Engineer: The target is an antibiotic biosynthesis monooxygenase from Microbacteriaceae.

Target sequence: MPDSADPVTLIATFRAQQGQGSTVMSLISAYGEVVRAEPGNIFFDIYTDRDDSHAFVIIERYQNHDAFQQHLGGAAGAEFNSHLGPLIEGDGSELQFLRMAP

Starting nanobody, numbered sequentially along the chain: QVQLVESGGGLVQAGDSLRLACAASGITSSSIVIGWFRQAPGKEREYIARILWSDESTYYADSVKGRYTISRDNAKNTAYLQMNSLKPEDTANYYCAALKLLLGGVLEGSFDYWGQGTQVTVSS

The two are predicted to dock like this:
């Protein structure tokens, strides 16, 4: 189990359905502003693949475990997920939790 | 298609412990959240706990915090709810539910897939 005081860093990836790239970018850009305003968010950086504007990569970092749990409990995020789901391929984002190298 | 089956309910005495299981099948994403809800007769369904499958992070409602523990067994695709120090007011039908998490929050209304429920009765 990670130490509850350690920062939480993760990569989220998903692919917008064909023709939905701009809509997804608009939604996640607006949501990103909300996330960055959370007291415990360190960054929420939105990327697409250089050669495929439908392939999204989000890199996120939160101050600690509690900050990440507060993020997960937010109403704005739940609403964002409900709007995003129909616009992306597959069953949801793939999440990769990272450990900082020594 | 995600399917959820609860088990482990029953009749117990106040102060006892009980462990419920939620066997999940049809999961195609590592970004699954398993939640537990309960509904006593004549009352609204209560969101009591959840676990994010990928990192095992958890949430507990105040009504059960400190008494209930949610966990998962990745090899069995099963989530568990350990209920300790049970009280008569914990009597309810217990449901597991699932949500495919995207980027953000998990609220009571977010869950899309539901089990059939397992009854827990705590006698005084």
């Amino acid at each position: 189990m990670p130490d509850s005081a350690d920062p939480v860093t993760l990569i989220a990836t998903f692919r917008a359905q064909q023709g939905q790239g701009s809509t997804v970018m608009s939604l996640i850009s607006a949501y990103g502003e909300v996330v960055r305003a959370e007291p415990g968010n360190i960054f929420f950086d939105i990327y697409t693949d250089r050669d495929d504007s439908h392939a999204f990569v989000i890199i996120e970092r939160y101050q600690n475990h509690d900050a990440f749990q507060q993020h997960l409990g937010g109403a704005a995020g739940a609403e964002f997920n409900s709007h995003l789901g129909p616009l992306i391929e597959g069953d949801g984002s793939e999440l990769q939790f990272l450990r900082m190298a020594p | 298609q995600v399917q959820l089956v609860e088990s482990g309910g029953g009749l117990v005495q106040a102060g006892d412990s009980l462990r419920l299981a939620c066997a999940a099948s049809g999961i195609t994403s590592s970004s699954i959240v398993i939640g537990w809800f309960r509904q006593a007769p004549g009352k609204e369904r209560e969101y009591i706990a959840r676990i994010l499958w990928s990192d095992e992070s958890t949430y507990y409602a105040d009504s059960v915090k400190g008494r209930y523990t949610i966990s998962r067994d990745n090899a069995k695709n099963t989530a568990y709810l350990q209920m300790n120090s049970l009280k008569p007011e914990d009597t309810a039908n217990y449901y597991c539910a699932a949500l495919k998490l995207l980027l953000g929050g998990v609220l009571e209304g977010s869950f899309d897939y539901w089990g059939q429920g397992t009854q827990v009765t705590v006698s005084s």

Analyst: All structures and binding outcomes here are computed predictions, not measurements.

Engineer: What does R50→Y + T58→Y + G104→Y do to the nanobody?

Analyst: It is predicted to weaken binding. R50 in CDR2 originally hydrogen-bonds to target Q69, which T58 only grazes, and the backbone of G104 in CDR3 bonds to target N81. The variant cannot be placed reliably, so its contacts are unknown.

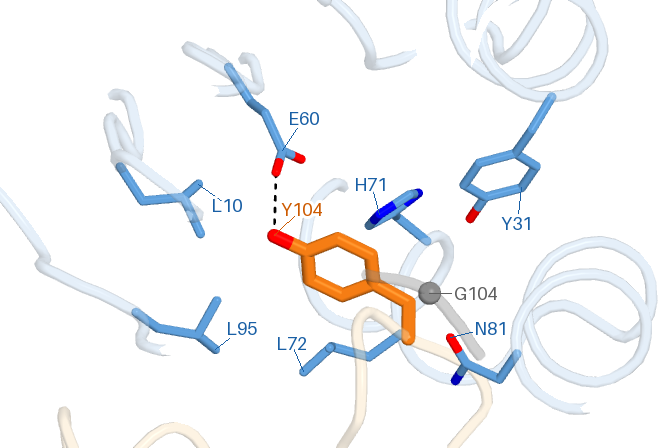
G104→Y near target Y31, H71 and N81, with the old side chain gray, the new one orange and target residues blue. Here and below, any dashes link polar atoms that lie close in one sampled model; the text counts only contacts that most of the models share.

Engineer: And L52→I + G104→W, again from the starting sequence?

Analyst: That is expected to hurt badly. L52 normally rests against target F68 and F97. No dependable pose emerges, but both steps replace G104 with a large ring, suggesting limited room there.

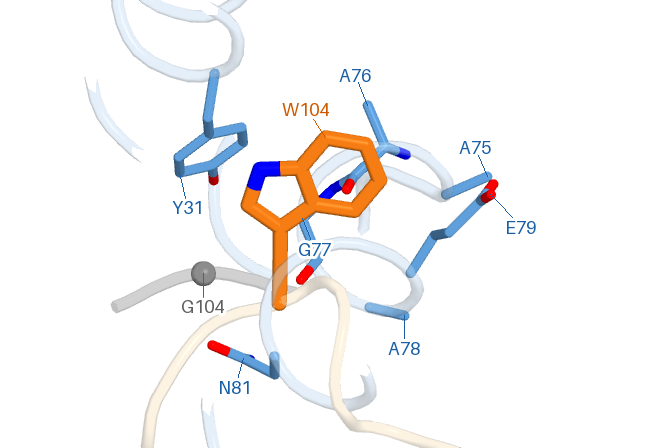
G104→W near target Y31, G77 and N81, with the variant laid onto the earlier pose.

Engineer: What about S30→R + S54→A?

Analyst: This is a better predicted binder and becomes the parent sequence. A54 keeps serine's contact with target F97, and a methyl group may suit that ring better. R30 in CDR1 has no stable partner, while L101 gains packing against target L95. Neither mutation can be credited alone.

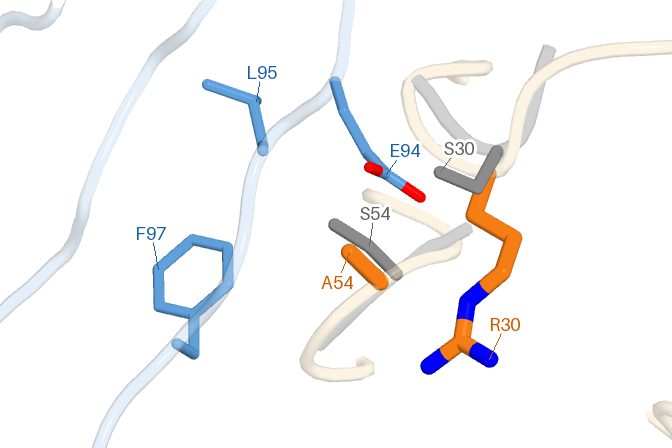
S54→A and S30→R near target E94, L95 and F97.

Engineer: How does L102→F + G105→A + L107→Q in CDR3 fare?

Analyst: It is predicted to be deleterious, so the parent sequence stays. F102 keeps target I88 but loses L84 and a backbone bond to N81. A105 trades a backbone bond with target G77 for packing. Q107 adds bonds to target G73 and G74, apparently without compensating.

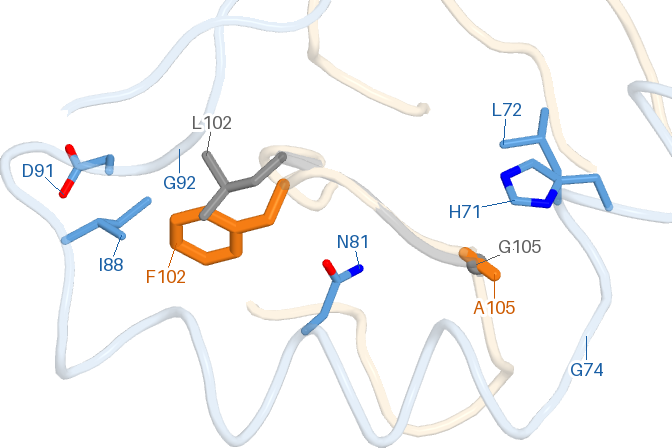
L102→F and G105→A near target L72, N81 and I88.

Engineer: And S29→G + L52→F + L102→I?

Analyst: The result is a poorer predicted binder. Position 29 has little contact to lose. F52 exchanges target F68 for L95, while I102 reaches target F14 and moves its backbone bond from N81 to S93. Hydrogen bonds lost by binder S31 and G105 may contribute.

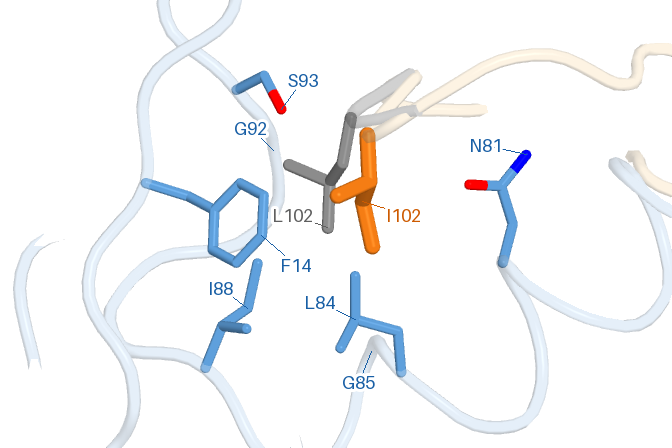
L102→I among target F14, L84, I88 and S93.

Engineer: What happens with S31→G + A54→D + L107→G?

Analyst: Binding is predicted to weaken greatly. G31 loses serine's bond and packing with target L95, and G107 largely gives up target A75 and A78. Glycine probably leaves these surfaces uncovered, while D54 puts a charge against the target's nonpolar F97.

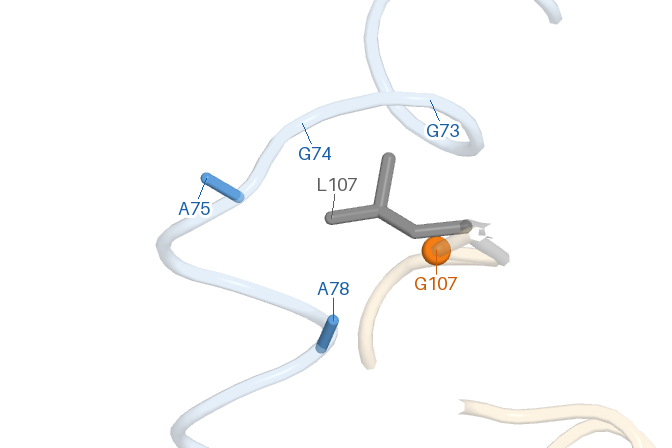
L107→G beside target A75 and A78.

Engineer: How about L52→W + T58→Q + L103→Y?

Analyst: It is a far poorer predicted binder, with no trustworthy placement. In the parent sequence, L103 occupies a pocket of target A12, F14, I28, F44, I58 and F80. Burying a hydroxyl there could be costly, as could tryptophan's bulk beside target F68.

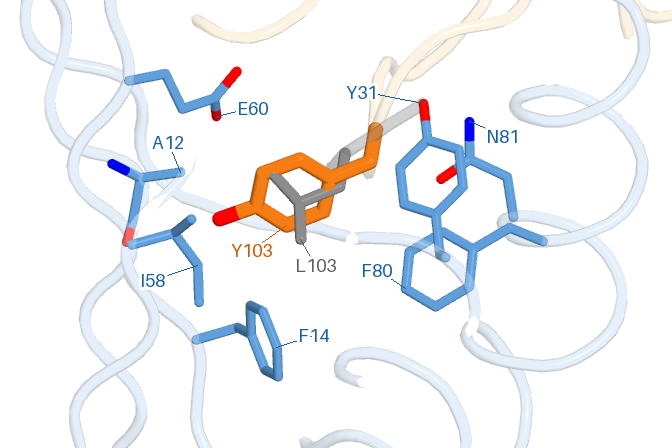
L103→Y among target A12, F14, I58 and F80.

Engineer: And R30→S + L107→G + D112→A?

Analyst: This step is expected to hurt. S30 gains a bond to the backbone of target L95, and position 112 has no lasting contact either way. G107 again sheds the packing on target A75 and A78, a plausible cause.

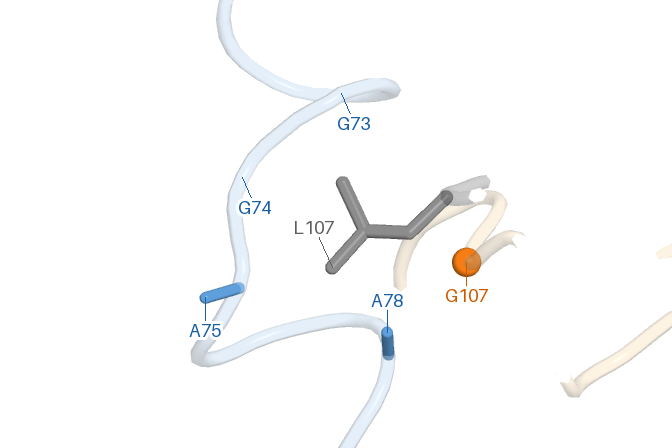
L107→G near target G73, G74, A75 and A78.

Engineer: What does L52→I + S57→T + L103→M give?

Analyst: It gives a poorer predicted binder. I52 loses target F68, and T57 loses the hydrogen bond to target Q69. M103 stays in the pocket, dropping target I28 but adding a backbone bond to Y31. Branching near the backbone may fit these CDR2 sites less well.

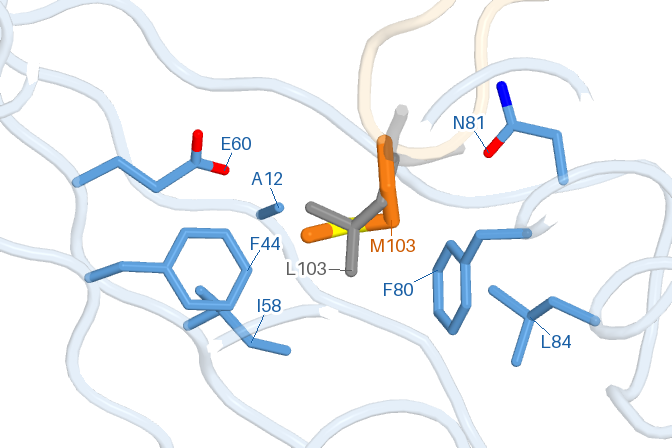
L103→M among target A12, F44, I58 and F80.

Engineer: And R50→Y + L52→F + L101→D?

Analyst: That is predicted to be strongly deleterious. It removes the arginine bonded to target Q69 and puts a carboxylate where L101 meets target L95. Either could be costly, but the pose is too uncertain to tell.

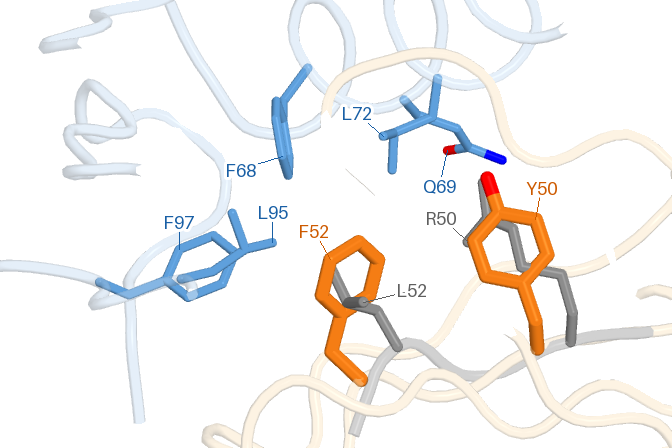
L52→F and R50→Y near target F68, Q69 and F97.

Engineer: What about R50→Y + G105→A + L107→K?

Analyst: It is expected to hurt substantially. Y50 merely brushes target Q69, and both positions 50 and 57 lose their bonds to it, suggesting that tyrosine cannot stand in for arginine's flexible donor group. A105 packs against target G77 and A78, while K107 keeps target A78 but loses A75.

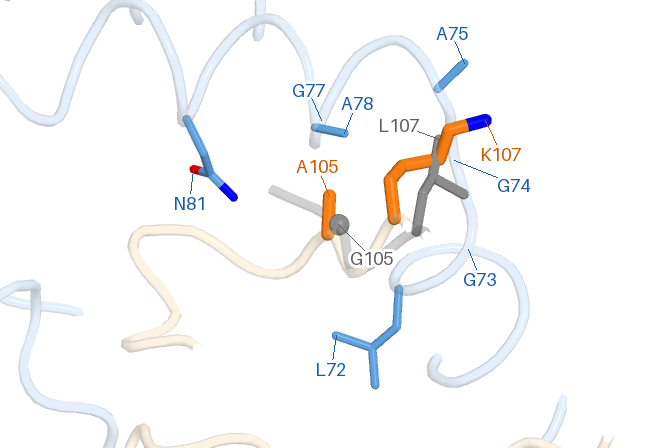
G105→A and L107→K near target A75, G77, A78 and N81.

Engineer: How does D55→L + T58→P + Y59→A in CDR2 do?

Analyst: It is predicted to strengthen binding, and all three mutations enter the parent sequence. L55 reaches target V8 as well as F97, a nonpolar patch that likely suits leucine better than aspartate. P58 still only skims target Q69, but A59 now packs against it. Binder E56 and S57 also gain contacts, including target P2 and H65 respectively.

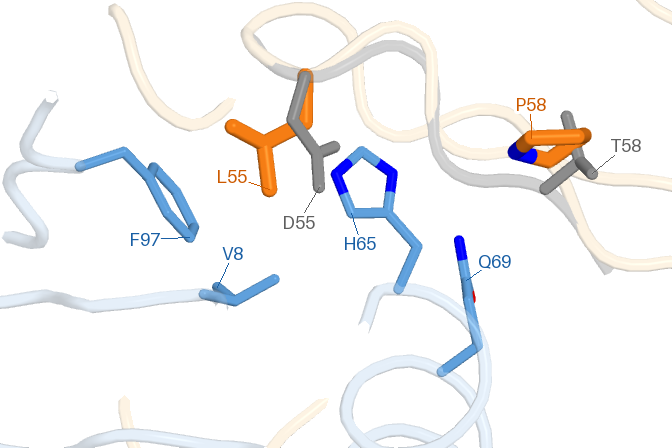
D55→L and T58→P near target V8, H65, Q69 and F97, with the old binder laid onto the new pose.

Engineer: And L55→D + E56→G + A59→Y?

Analyst: That is predicted to weaken binding. D55 loses target V8, G56 loses target P2, and Y59 hardly reaches target Q69. P58 remains, so proline alone seems insufficient to preserve the previous gain.

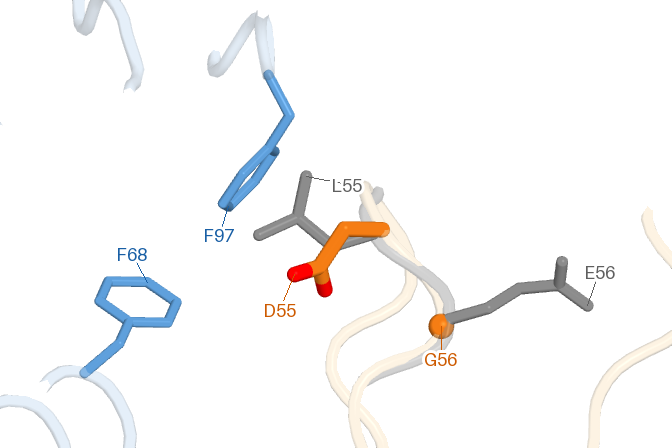
L55→D and E56→G near target F68 and F97, with the old binder laid onto the new pose.

Engineer: What comes of E56→Y + L103→V?

Analyst: The pair is predicted to be deleterious. Y56 shifts from target P2 to M1. V103 keeps target A12, F14 and F80 but loses F44 and I58, so valine is probably too short to fill the pocket.

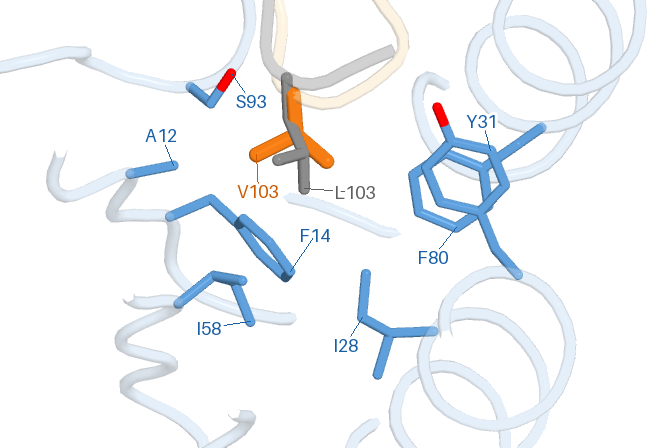
L103→V among target A12, F14, I58 and F80.

Engineer: And S57→V + L101→I + L102→N?

Analyst: This is expected to hurt. V57 lacks serine's hydroxyl, and the bonds from both positions 57 and 50 to target Q69 disappear, which may explain it. I101 loses target F68, and N102 swaps packing for a bond to the backbone of target S93.

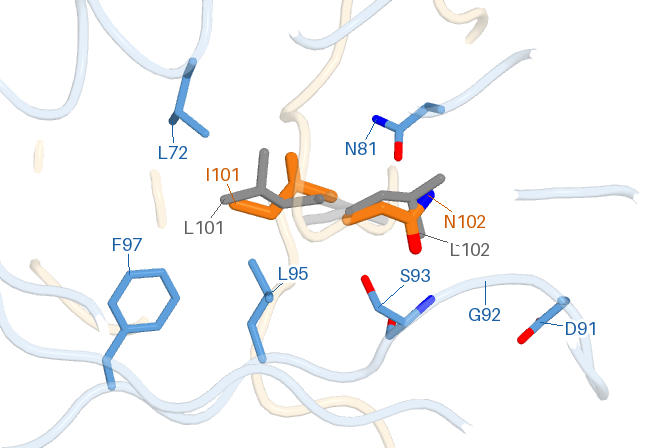
L101→I and L102→N near target L72, S93 and L95.

Engineer: What about S57→F + L103→F + G104→S?

Analyst: It is a much poorer predicted binder. F103 touches more of the pocket and S104 bonds to target Y31, but F57 forfeits the bonds to target Q69, and CDR2 loses target V8 and P2. Those losses or crowding at position 104 may dominate.

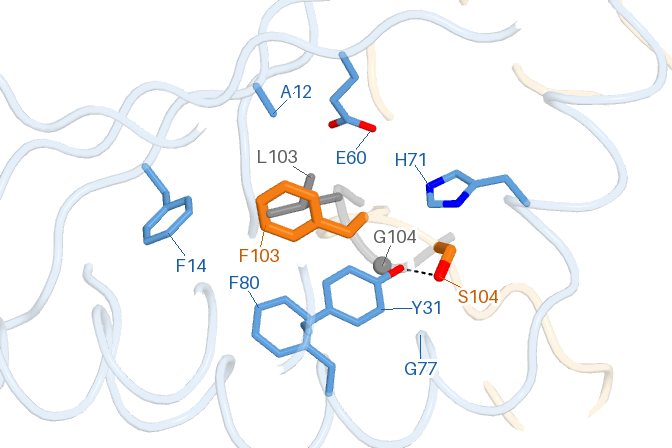
L103→F and G104→S near target F14, Y31, H71 and F80.

Engineer: And P58→T + A59→Y + G104→T?

Analyst: Binding is predicted to weaken. Positions 58 and 59 meet target Q69 much as before. T104 bonds to target Y31 and H71 but loses glycine's backbone bond to N81. Binder L103 also loses target A12, so the added side chain may displace the loop.

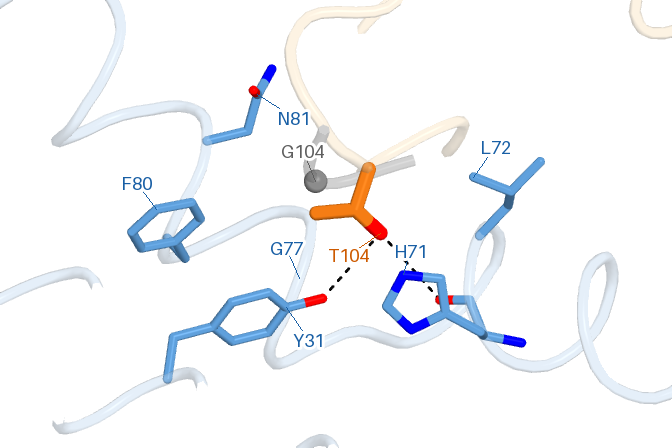
G104→T near target Y31, H71 and N81.

Engineer: What does A54→K + L102→N do?

Analyst: It is predicted to be roughly neutral, and the parent sequence stays. K54 still lies against target F97, perhaps through its hydrocarbon stem. N102 again trades packing on target N81 and G92 for a bond to S93, hinting that its earlier companions, V57 and I101, carry that step's cost.

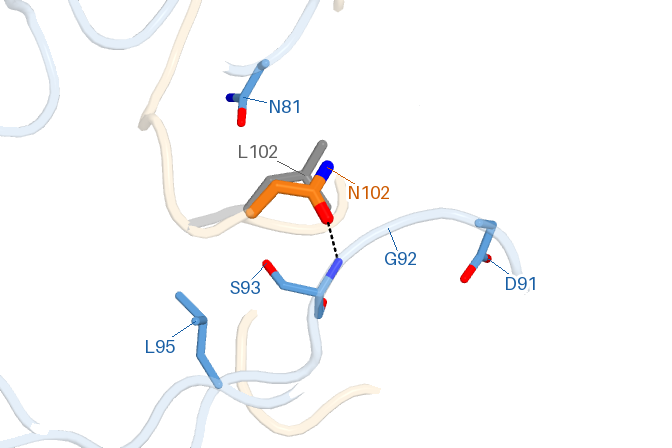
L102→N near target N81, G92 and S93.

Engineer: And S29→K + L102→F + L103→F?

Analyst: This is expected to help, and it is carried forward. F102 moves from target N81 and G92 to F14, L84, I88 and S93. F103 keeps leucine's pocket contacts and adds target Y31 and L84, while K29 finds no steady partner. The rings may fill the cavity well together, though each also appears in a poorer combination and neither is isolated.

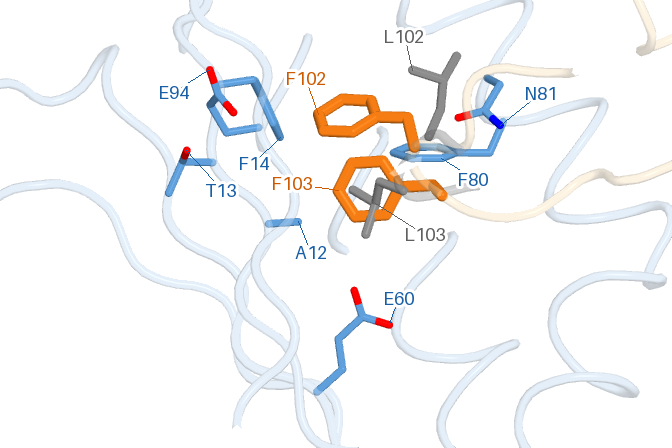
L103→F and L102→F near target A12, F14, F80 and N81.

Engineer: Which design is best overall?

Analyst: That one, a far better predicted binder than the start, with a confidently modelled interface. It carries S29→K + S30→R + S54→A + D55→L + T58→P + Y59→A + L102→F + L103→F.

Final sequence: QVQLVESGGGLVQAGDSLRLACAASGITKRSIVIGWFRQAPGKEREYIARILWALESPAYADSVKGRYTISRDNAKNTAYLQMNSLKPEDTANYYCAALKLFFGGVLEGSFDYWGQGTQVTVSS

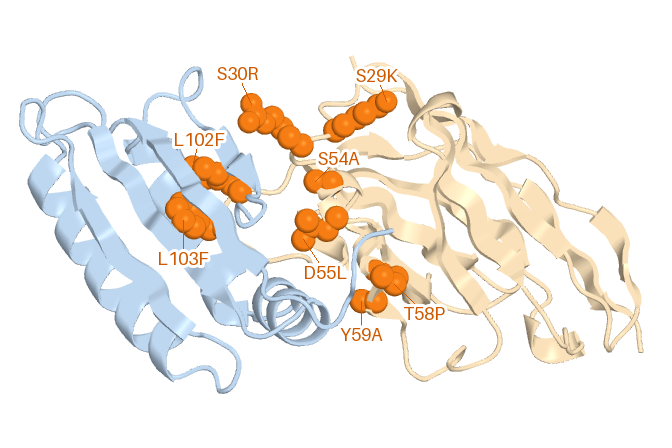
The final complex, with the target pale blue, the binder pale orange and side chains that differ from the start as orange spheres.

Engineer: What does this target want from a binder?

Analyst: The predictions favor a hydrophobic CDR3, with F102 and F103 in the pocket around target F14, F80 and L84, L101 against target L72 and L95, and L107 on target A78. Glycines at 104 and 105, with V106, supply backbone bonds to target N81 and L72. In CDR2, they favor R50 and S57 hydrogen-bonding to target Q69, a small A59 beside it, and nonpolar L52, A54 and L55 covering the target's F68, F97 and V8.

They argue against adding side chains at binder positions 104 and 105, replacing R50, L52 or S57, shortening 103 or 107, and placing aspartate against the nonpolar patches. Because every step combines mutations, these preferences are inferences from combinations.